Substitutions in a minibinder against a rhodanese-related sulfurtransferase

The target was a rhodanese-related sulfurtransferase from Cyanophyceae.

Target sequence: MINGSRSGHMSLLHGSDFLQKAAAARLQIREVDAKGVKHLIADGATVIDVREAEEFEAGHIPGAINVRSSILSQQAPRILKDQAHSLVVVCAGGNRSAIAALELQALGYTAVASLQAGLRDWPDALVRPVAAGC

Starting binder sequence: QKYKELSDKEADKVVELAYRAMEKGDYKKGAEILLKYGGDKDGKMAFRLARRLAKSLAKIMSKREAEDIYETLAPNISDVLEELRRANQ

Folding the sequences together gives this model.
């Protein structure tokens, strides 16, 4: 069992450039909760899951497209050709998706939202991909 | 590899080792530990171990804080995986 002190606890959280970058991104993007994501999906939004393939394979929102965050800016012009189309970006806890949403905005995508708390608290069943032979 | 699948006891030890590196601020080392002892090249076990770490942390801090730590660790796992794949080409 992991035991931790408040000092080690604070080092884990405060020494992270990633969390600082995510916090800065959250100030510049639209965040929605799970109800908001469901509403956007019902209105035709595409869900972009920026987690690694291993995370996506363990469970994801039905119909989501997986593009890991490290290659999203490179891949987006090829797979997301309509920059006015509604997009919802998701990840596990909302930090990677916040950064990704800001990147998409910088590329010219005009209708981007990020799932604030990520998939950890997603209220519905997640699906897994079926292995494809084709 | 004799220990490709980890027991709960082995998983707890690997998670504790990774946690100790991360506690010192070294998330890359934490990711390296999870990948080394997770025993696969596609990272599935490393991400399962990272989730296990976050679950253990949620017992001693808020769920939000534990998730932030997971989210910080996850890109490091991805980066180390990518380095390993490039080194094998």
């Amino acid at each position: 069992m992991i035991n931790g002190s408040r000092s080690g606890h604070m080092s884990l959280l405060h020494g992270s450039d990633f969390l600082q970058k995510a916090a800065a991104a959250r100030l510049q993007i639209r965040e929605v909760d799970a109800k908001g994501v469901k509403h956007l999906i019902a209105d035709g939004a595409t869900v972009i899951d920026v987690r690694e393939a291993e995370e996506f394979e363990a469970g994801h929102i039905p119909g989501a497209i997986n593009v890991r965050s490290s290659i999203l800016s490179q891949q987006a012009p090829r797979i997301l050709k309509d920059q006015a189309h509604s997009l919802v970006v998701v990840c596990a806890g909302g930090n990677r998706s916040a950064i990704a949403a800001l990147e998409l905005q910088a590329l010219g995508y005009t209708a981007v939202a990020s799932l604030q708390a990520g998939l950890r608290d997603w209220p519905d069943a997640l699906v897994r991909p079926v292995a494809a032979g084709c | 590899q004799k220990y490709k699948e980890l027991s709960d006891k082995e998983a707890d030890k690997v998670v504790e080792l990774a946690y100790r590196a991360m506690e010192k601020g070294d998330y890359k080392k934490g990711a390296e530990i999870l990948l080394k002892y997770g025993g696969d090249k596609d990272g599935k076990m490393a991400f399962r171990l990272a989730r296990r770490l976050a679950k253990s942390l949620a017992k001693i801090m808020s769920k939000r804080e534990a998730e932030d730590i997971y989210e910080t660790l996850a890109p490091n796992i991805s980066d180390v995986l990518e380095e390993l794949r490039r080194a094998n080409q």

All structures and outcomes below were predicted computationally, without experimental confirmation.

The first candidate introduced R20L + D68I into the starting design, the initial baseline. Binder Arg20, on helix 1, had hydrogen-bonded to target Asn3, while binder Asp68, on helix 4, lay against target Leu19 and hydrogen-bonded to Asn95. The pair was predicted to weaken binding greatly. No reliable complex emerged, possibly because hydrocarbon side chains cannot replace those hydrogen bonds.

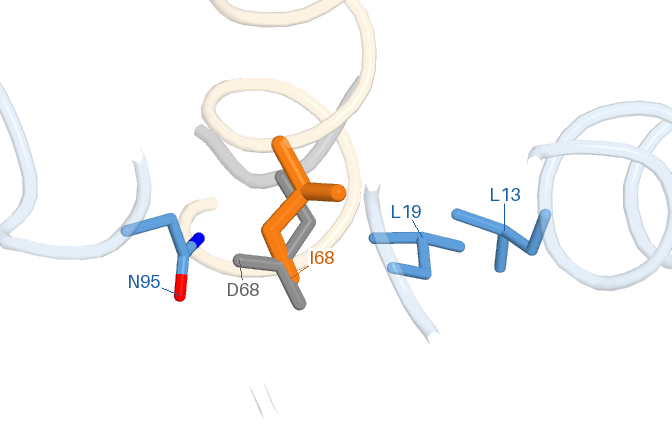
D68I near target Leu13, Leu19 and Asn95, with the old side chain gray, the new one orange and target residues blue. Throughout, dashed lines are the polar contacts of just the one model drawn; the discussion ignores those that don't recur across predictions.

F47Y + I60A altered binder helix 3, where Phe47 had rested against target Glu52, Glu54 and Glu55, and Ile60 had grazed target Ile2, Gly4 and His9. Predicted binding weakened sharply. The binder could not be placed with confidence, leaving it unclear whether the added hydroxyl or the shortened side chain was responsible.

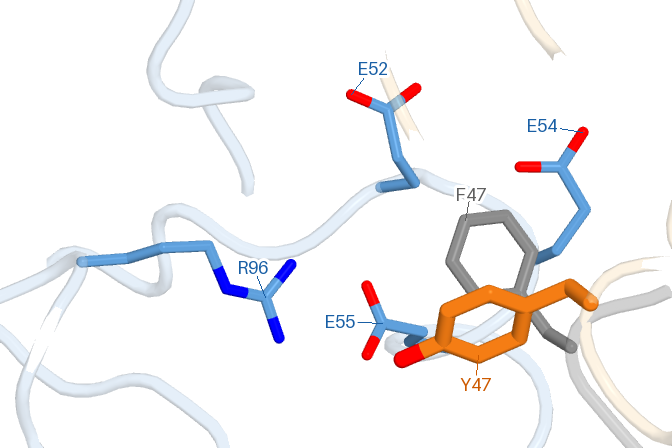
F47Y laid onto the baseline pose, beside target Glu52, Glu54, Glu55 and Arg96.

E71D + T72E changed neighbors on helix 4. Binder Glu71 had hydrogen-bonded to the target backbone from Ala92 to Asn95 and formed a salt bridge with Arg96; both it and binder Thr72 touched target Phe18. These substitutions were predicted to strengthen binding, and the candidate became the baseline. Binder Asp71 kept the salt bridge and the backbone bonds to target Gly93, Gly94 and Asn95, adding a bond to the Asn95 side chain. Binder Glu72 stayed against target Phe18 and gained a hydrogen bond to Ser16. Either new bond may have helped, although binder Glu82 lost its salt bridge with target Arg68.

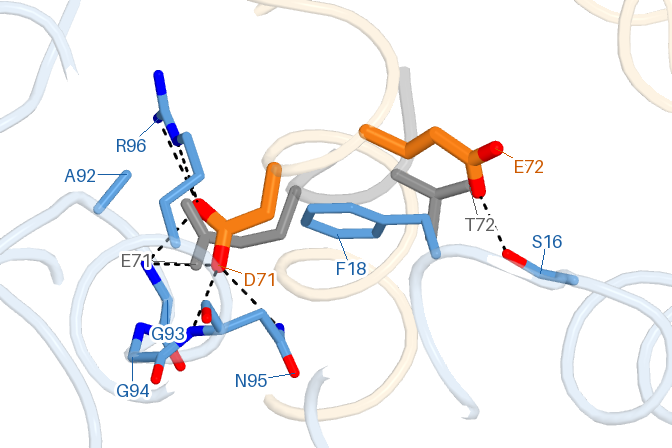
E71D + T72E with target Ser16, Phe18 and the stretch from Ala92 to Arg96.

Y19W + D71L replaced that aspartate along with binder Tyr19, which had contacted target Ile2 and Leu12 and hydrogen-bonded to His9. The candidate was predicted to bind far more weakly and had no dependable pose. Backbone NH groups in a loop can cradle a carboxylate, so a nonpolar leucine was a plausible cause, though the tryptophan may have contributed.

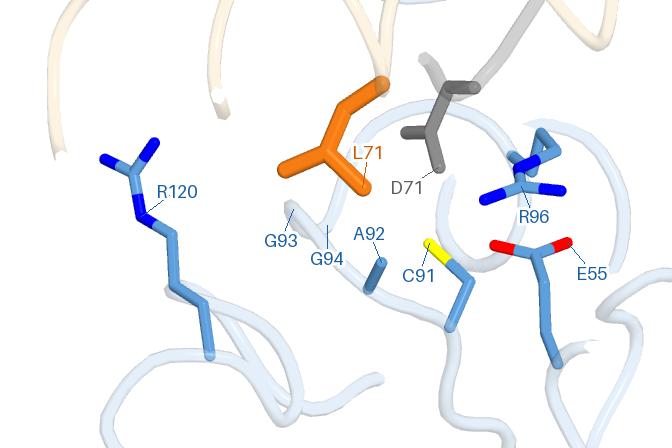
D71L near target Cys91, Ala92, Gly93, Gly94 and Arg96.

Next came Y27V + E65F. Binder Tyr27, on helix 2, had leaned on target Leu12, and binder Glu65, on helix 4, had touched target Leu13 and paired with Arg6. A large weakening of binding was predicted. The arrangement of the complex was uncertain, but reduced cover for target Leu12 and removal of a charge pair were both possible reasons.

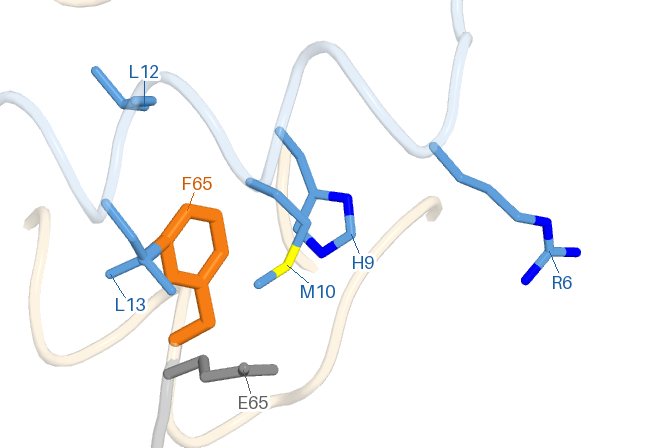
E65F beside target Arg6, His9, Leu12 and Leu13.

E23N + M61Y changed binder Glu23, on helix 1, which had only brushed target His9 and Leu12, and binder Met61, a loop residue against target His9. Predicted binding was essentially unchanged, and the baseline was retained. Binder Asn23 remained in marginal contact with target Leu12, while binder Tyr61 lay against target Arg6, perhaps trading one peripheral contact for another.

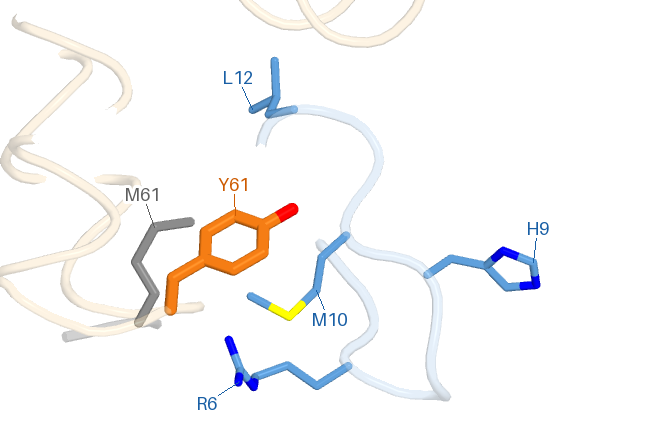
M61Y with target Arg6, His9, Met10 and Leu12.

In L57V + E72I, the binder gave up Leu57, which had met target Ile2 from helix 3, and Glu72, the partner of target Ser16 and Phe18. This was predicted to weaken binding substantially. Binder Val57 scarcely reached the target, and Ile72 contacted target Leu19 instead. Binder Ile69 also lost contact with target Leu12, and binder Asp71 its bond to target Gly94, suggesting a disturbance along helix 4.

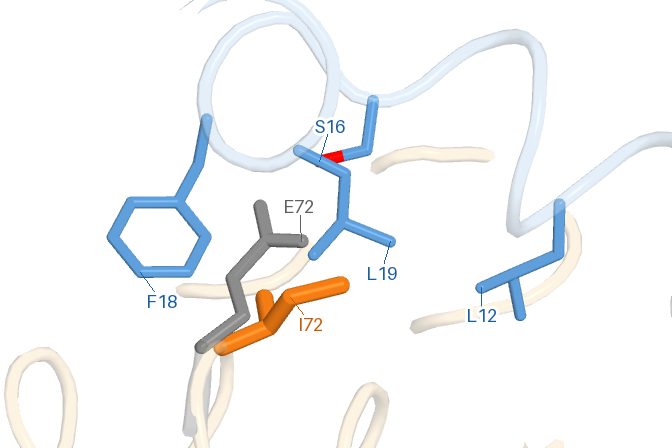
E72I among target Leu12, Ser16, Phe18 and Leu19.

D12L + A74W involved lightly engaged binder residues: Asp12 on helix 1, near target Met1, and Ala74 on helix 4, near target Glu52, Glu55 and Arg96. Binding was predicted to weaken severely, with no well-defined complex. The large indole may have lacked room among those charged residues, although its effect was not isolated.

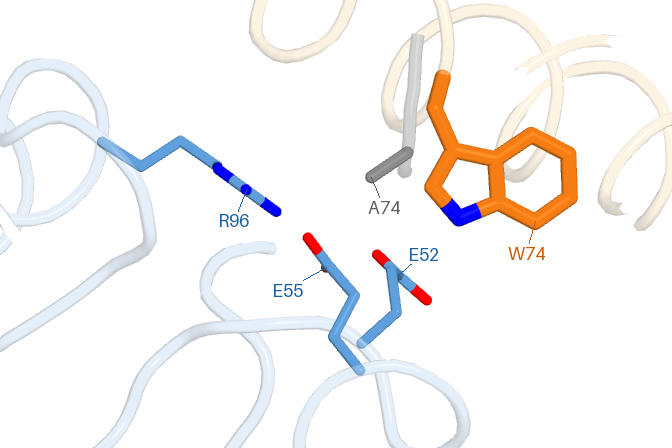
A74W near target Glu52, Glu55 and Arg96.

M61V + E72Q revisited binder Met61, against target His9, and binder Glu72, against target Ser16 and Phe18. The combination was predicted to weaken binding. Both new residues preserved those contacts, including the hydrogen bond, and binder Leu53 gained contact with target Ile2. The contacts therefore did not explain the decline.

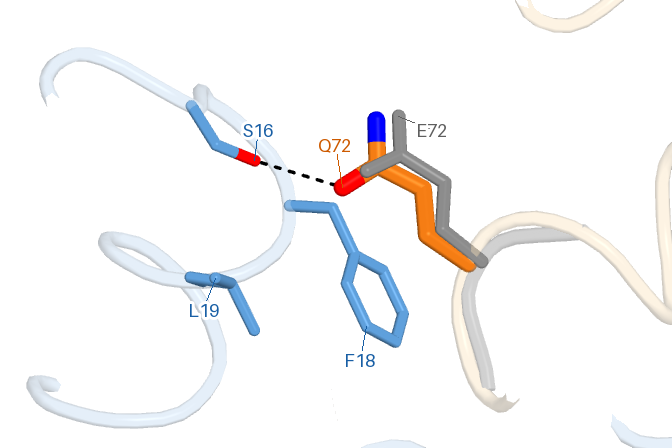
E72Q beside target Ser16, Phe18 and Leu19.

E65I + D71Q exchanged binder Glu65, which had engaged target Arg6 and Leu13, and binder Asp71, which had engaged target Gly93 through Arg96. Much weaker binding was predicted, and no trustworthy pose was found. Glutamine can hydrogen-bond but is neutral, so the loss of negative charge at either position may have mattered.

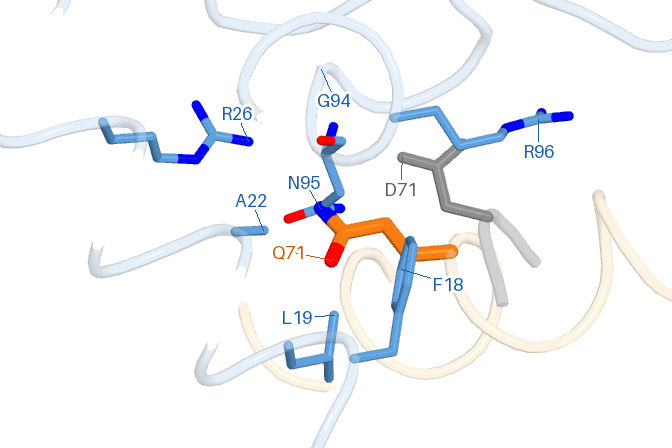
D71Q laid onto the baseline pose, near target Phe18, Gly94, Asn95 and Arg96.

With E23V + L57Y, the affected binder residues were Glu23, at the fringe of target His9 and Leu12, and Leu57, against target Ile2. The substitutions were predicted to weaken binding markedly. Both new side chains settled on target Leu12, while binder Tyr19 lost target Ile2 and binder Glu67 lost target Ala92 and Gly93. The added hydrophobic contact apparently came at the expense of fit elsewhere.

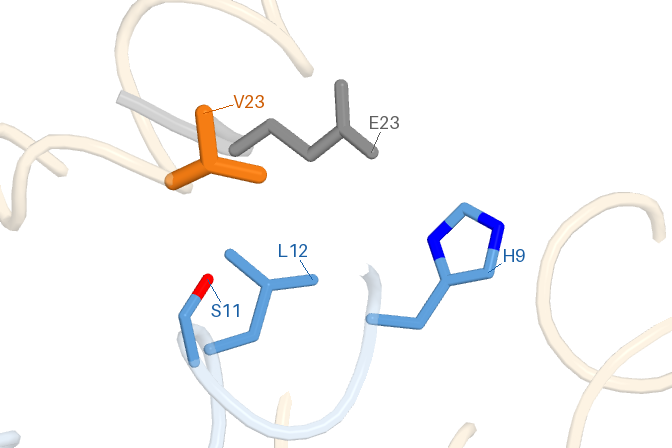
E23V with target His9, Ser11 and Leu12.

M22F + D71G replaced binder Met22, which had skimmed target Leu12 from helix 1, and binder Asp71, with its bonds to target Gly93 through Arg96. Predicted binding became far weaker. Binder Phe22 was as marginal as the methionine, Gly71 hardly reached target Arg96, and the pose shifted. Salt bridges arose from binder Arg64 to target Asp121 and from binder Asp68 to target Arg120, but other contacts disappeared. The missing carboxylate had probably helped hold the binder in register.

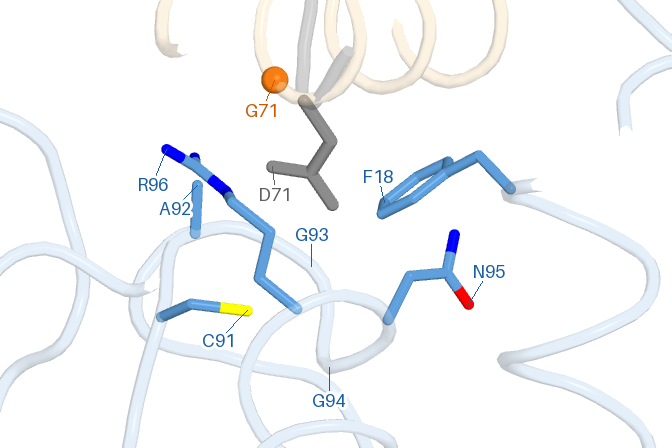
D71G with target Phe18 and the stretch from Cys91 to Arg96.

Y37K + P75Q changed binder Tyr37, on helix 2 and without persistent target contact, and binder Pro75, on helix 4 against target Arg96. Binding was predicted to strengthen, and both substitutions joined the baseline. Binder Lys37 likewise made no lasting contact, whereas Gln75 met target Phe18. Binder Tyr27 regained a hydrogen bond to the target Leu12 backbone, and binder Glu82 replaced Asp79 as the partner of target Arg68. Some contacts lapsed, including that of binder Leu57 with target Ile2, and binder Asp42 approached the like-charged target Glu54. Removing proline may have regularized helix 4, but neither substitution was tested alone.

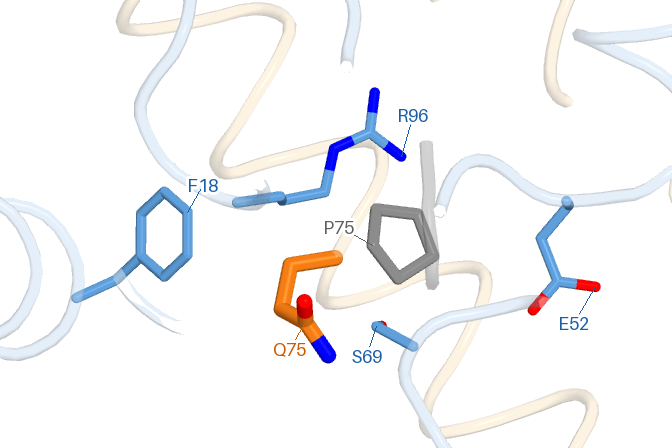
P75Q among target Phe18, Glu52, Ser69 and Arg96.

I60R + K63R followed. Binder Ile60 now rested on target His9, and binder Lys63, on helix 4, just reached target Arg120. No appreciable change in binding was predicted, so neither substitution was kept. Binder Arg60 contacted target Ile2 and Gly4 and hydrogen-bonded to the Ile2 backbone, and binder Arg63 paired with target Asp121. The cost of ordering and desolvating long charged side chains may have offset these gains.

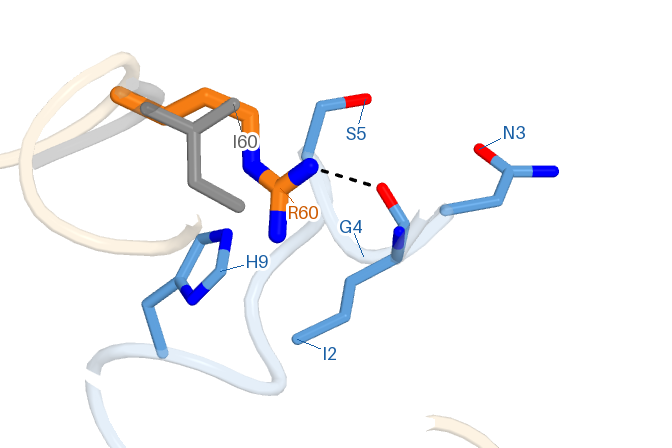
I60R beside target Ile2, Gly4 and His9.

D68E + Q75M altered binder Asp68, which had touched target Leu19 and hydrogen-bonded to Asn95, and binder Gln75, against target Phe18. Together they were predicted to weaken binding greatly. Binder Met75 still contacted target Phe18, but binder Glu68 lost the hydrogen bond and made only glancing contact. Binder Asp71 also lost its bond to target Gly94 and its packing against Asn95, so the longer acid may have unsettled this network.

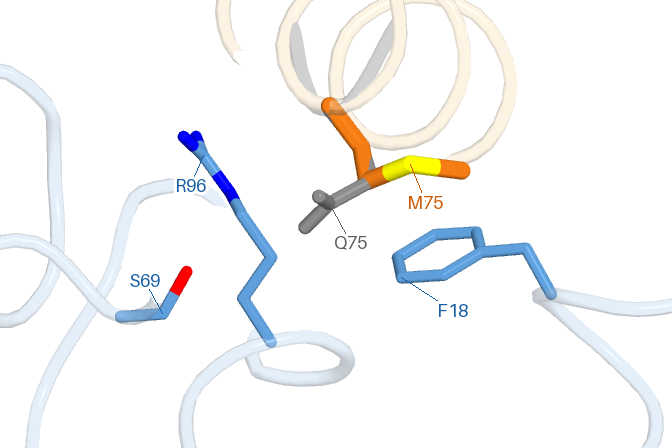
Q75M near target Phe18, Ser69 and Arg96.

L81F + R85W lay toward the end of binder helix 4. Leu81 had brushed target Glu52, with which binder Arg85 formed a salt bridge while lying against the like-charged target Arg68. The prediction was a pronounced weakening of binding. Neither aromatic residue held a stable target contact, which suggested that the salt bridge was lost without compensation.

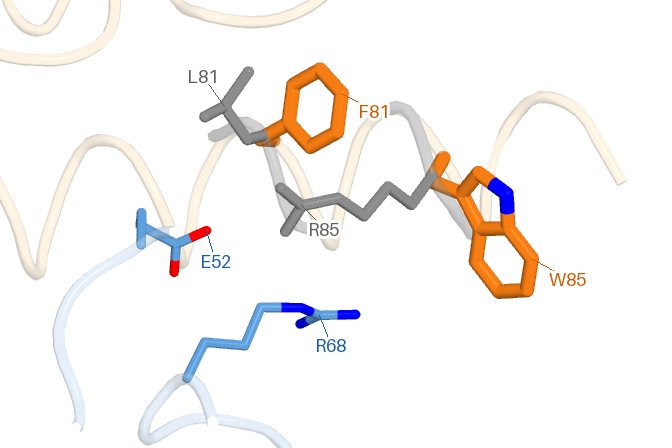
L81F + R85W with target Glu52 and Arg68.

E23L + F47K replaced binder Glu23, whose backbone had hydrogen-bonded to target Ser11, and binder Phe47, which had lain against target Glu52 and Glu55. This candidate was predicted to weaken binding drastically and gave no credible pose. Although lysine complements those acids in charge, the site may have preferred a plain phenyl ring, consistent with the earlier tyrosine candidate. The leucine could also have been responsible.

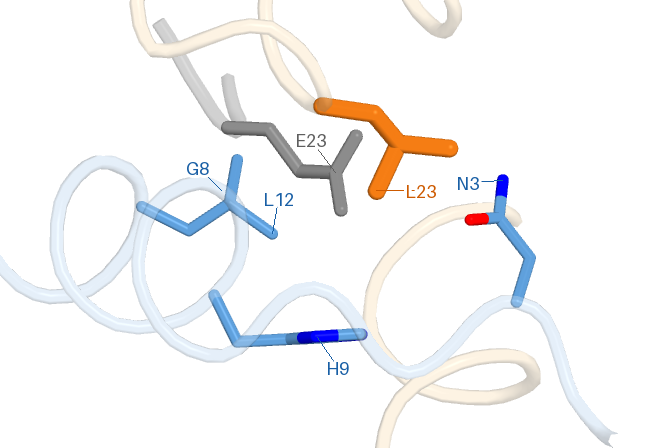
E23L near target Asn3, Gly8, His9 and Leu12.

The best design overall carried Y37K + E71D + T72E + P75Q. It had a confidently modelled interface and was predicted to bind far more strongly than the starting design.

Final binder sequence: QKYKELSDKEADKVVELAYRAMEKGDYKKGAEILLKKGGDKDGKMAFRLARRLAKSLAKIMSKREAEDIYDELAQNISDVLEELRRANQ

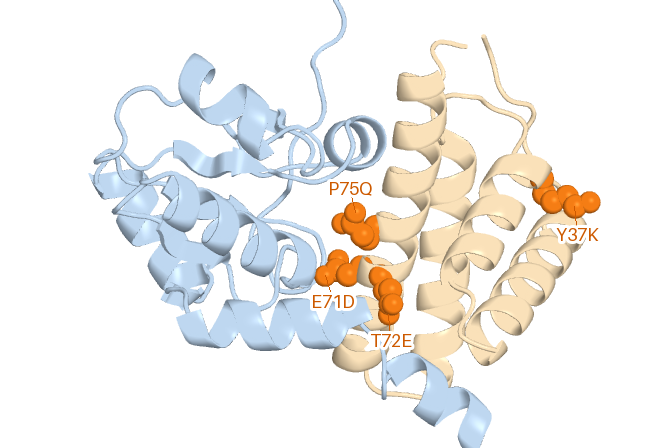
The final complex, with the target pale blue, the binder pale orange and side chains that differ from the start as orange spheres.

Taken together, the predictions favored an interface centered on the polar face of binder helix 4, although paired substitutions made each positional preference an inference. The clearest was a carboxylate at binder position 71, aspartate in the best design, facing the target backbone from Gly93 to Asn95 and the charge of Arg96. Around it, they favored binder Asp68 bonded to target Asn95, binder Glu72 bonded to target Ser16, and binder Gln75 against target Phe18. Farther along, binder Glu82 and Arg85 complemented target Arg68 and Glu52, respectively. Binder Tyr19, Tyr27 and Ile69 supplied aromatic and aliphatic cover for target Leu12, binder Glu65 lay against target Leu13, and binder Phe47 presented its ring to target Glu52 and Glu55.

The predictions disfavored candidates that neutralized binder position 71, lengthened Asp68, put hydrophobic residues at 65, 68, 72 or 85, placed tryptophan at 74, or replaced Phe47 or Leu57. Extra contacts from binder positions 60 and 63 brought no predicted gain, whereas every candidate that disrupted the bonds from position 71 to target Gly93 through Asn95 was predicted to bind much more weakly.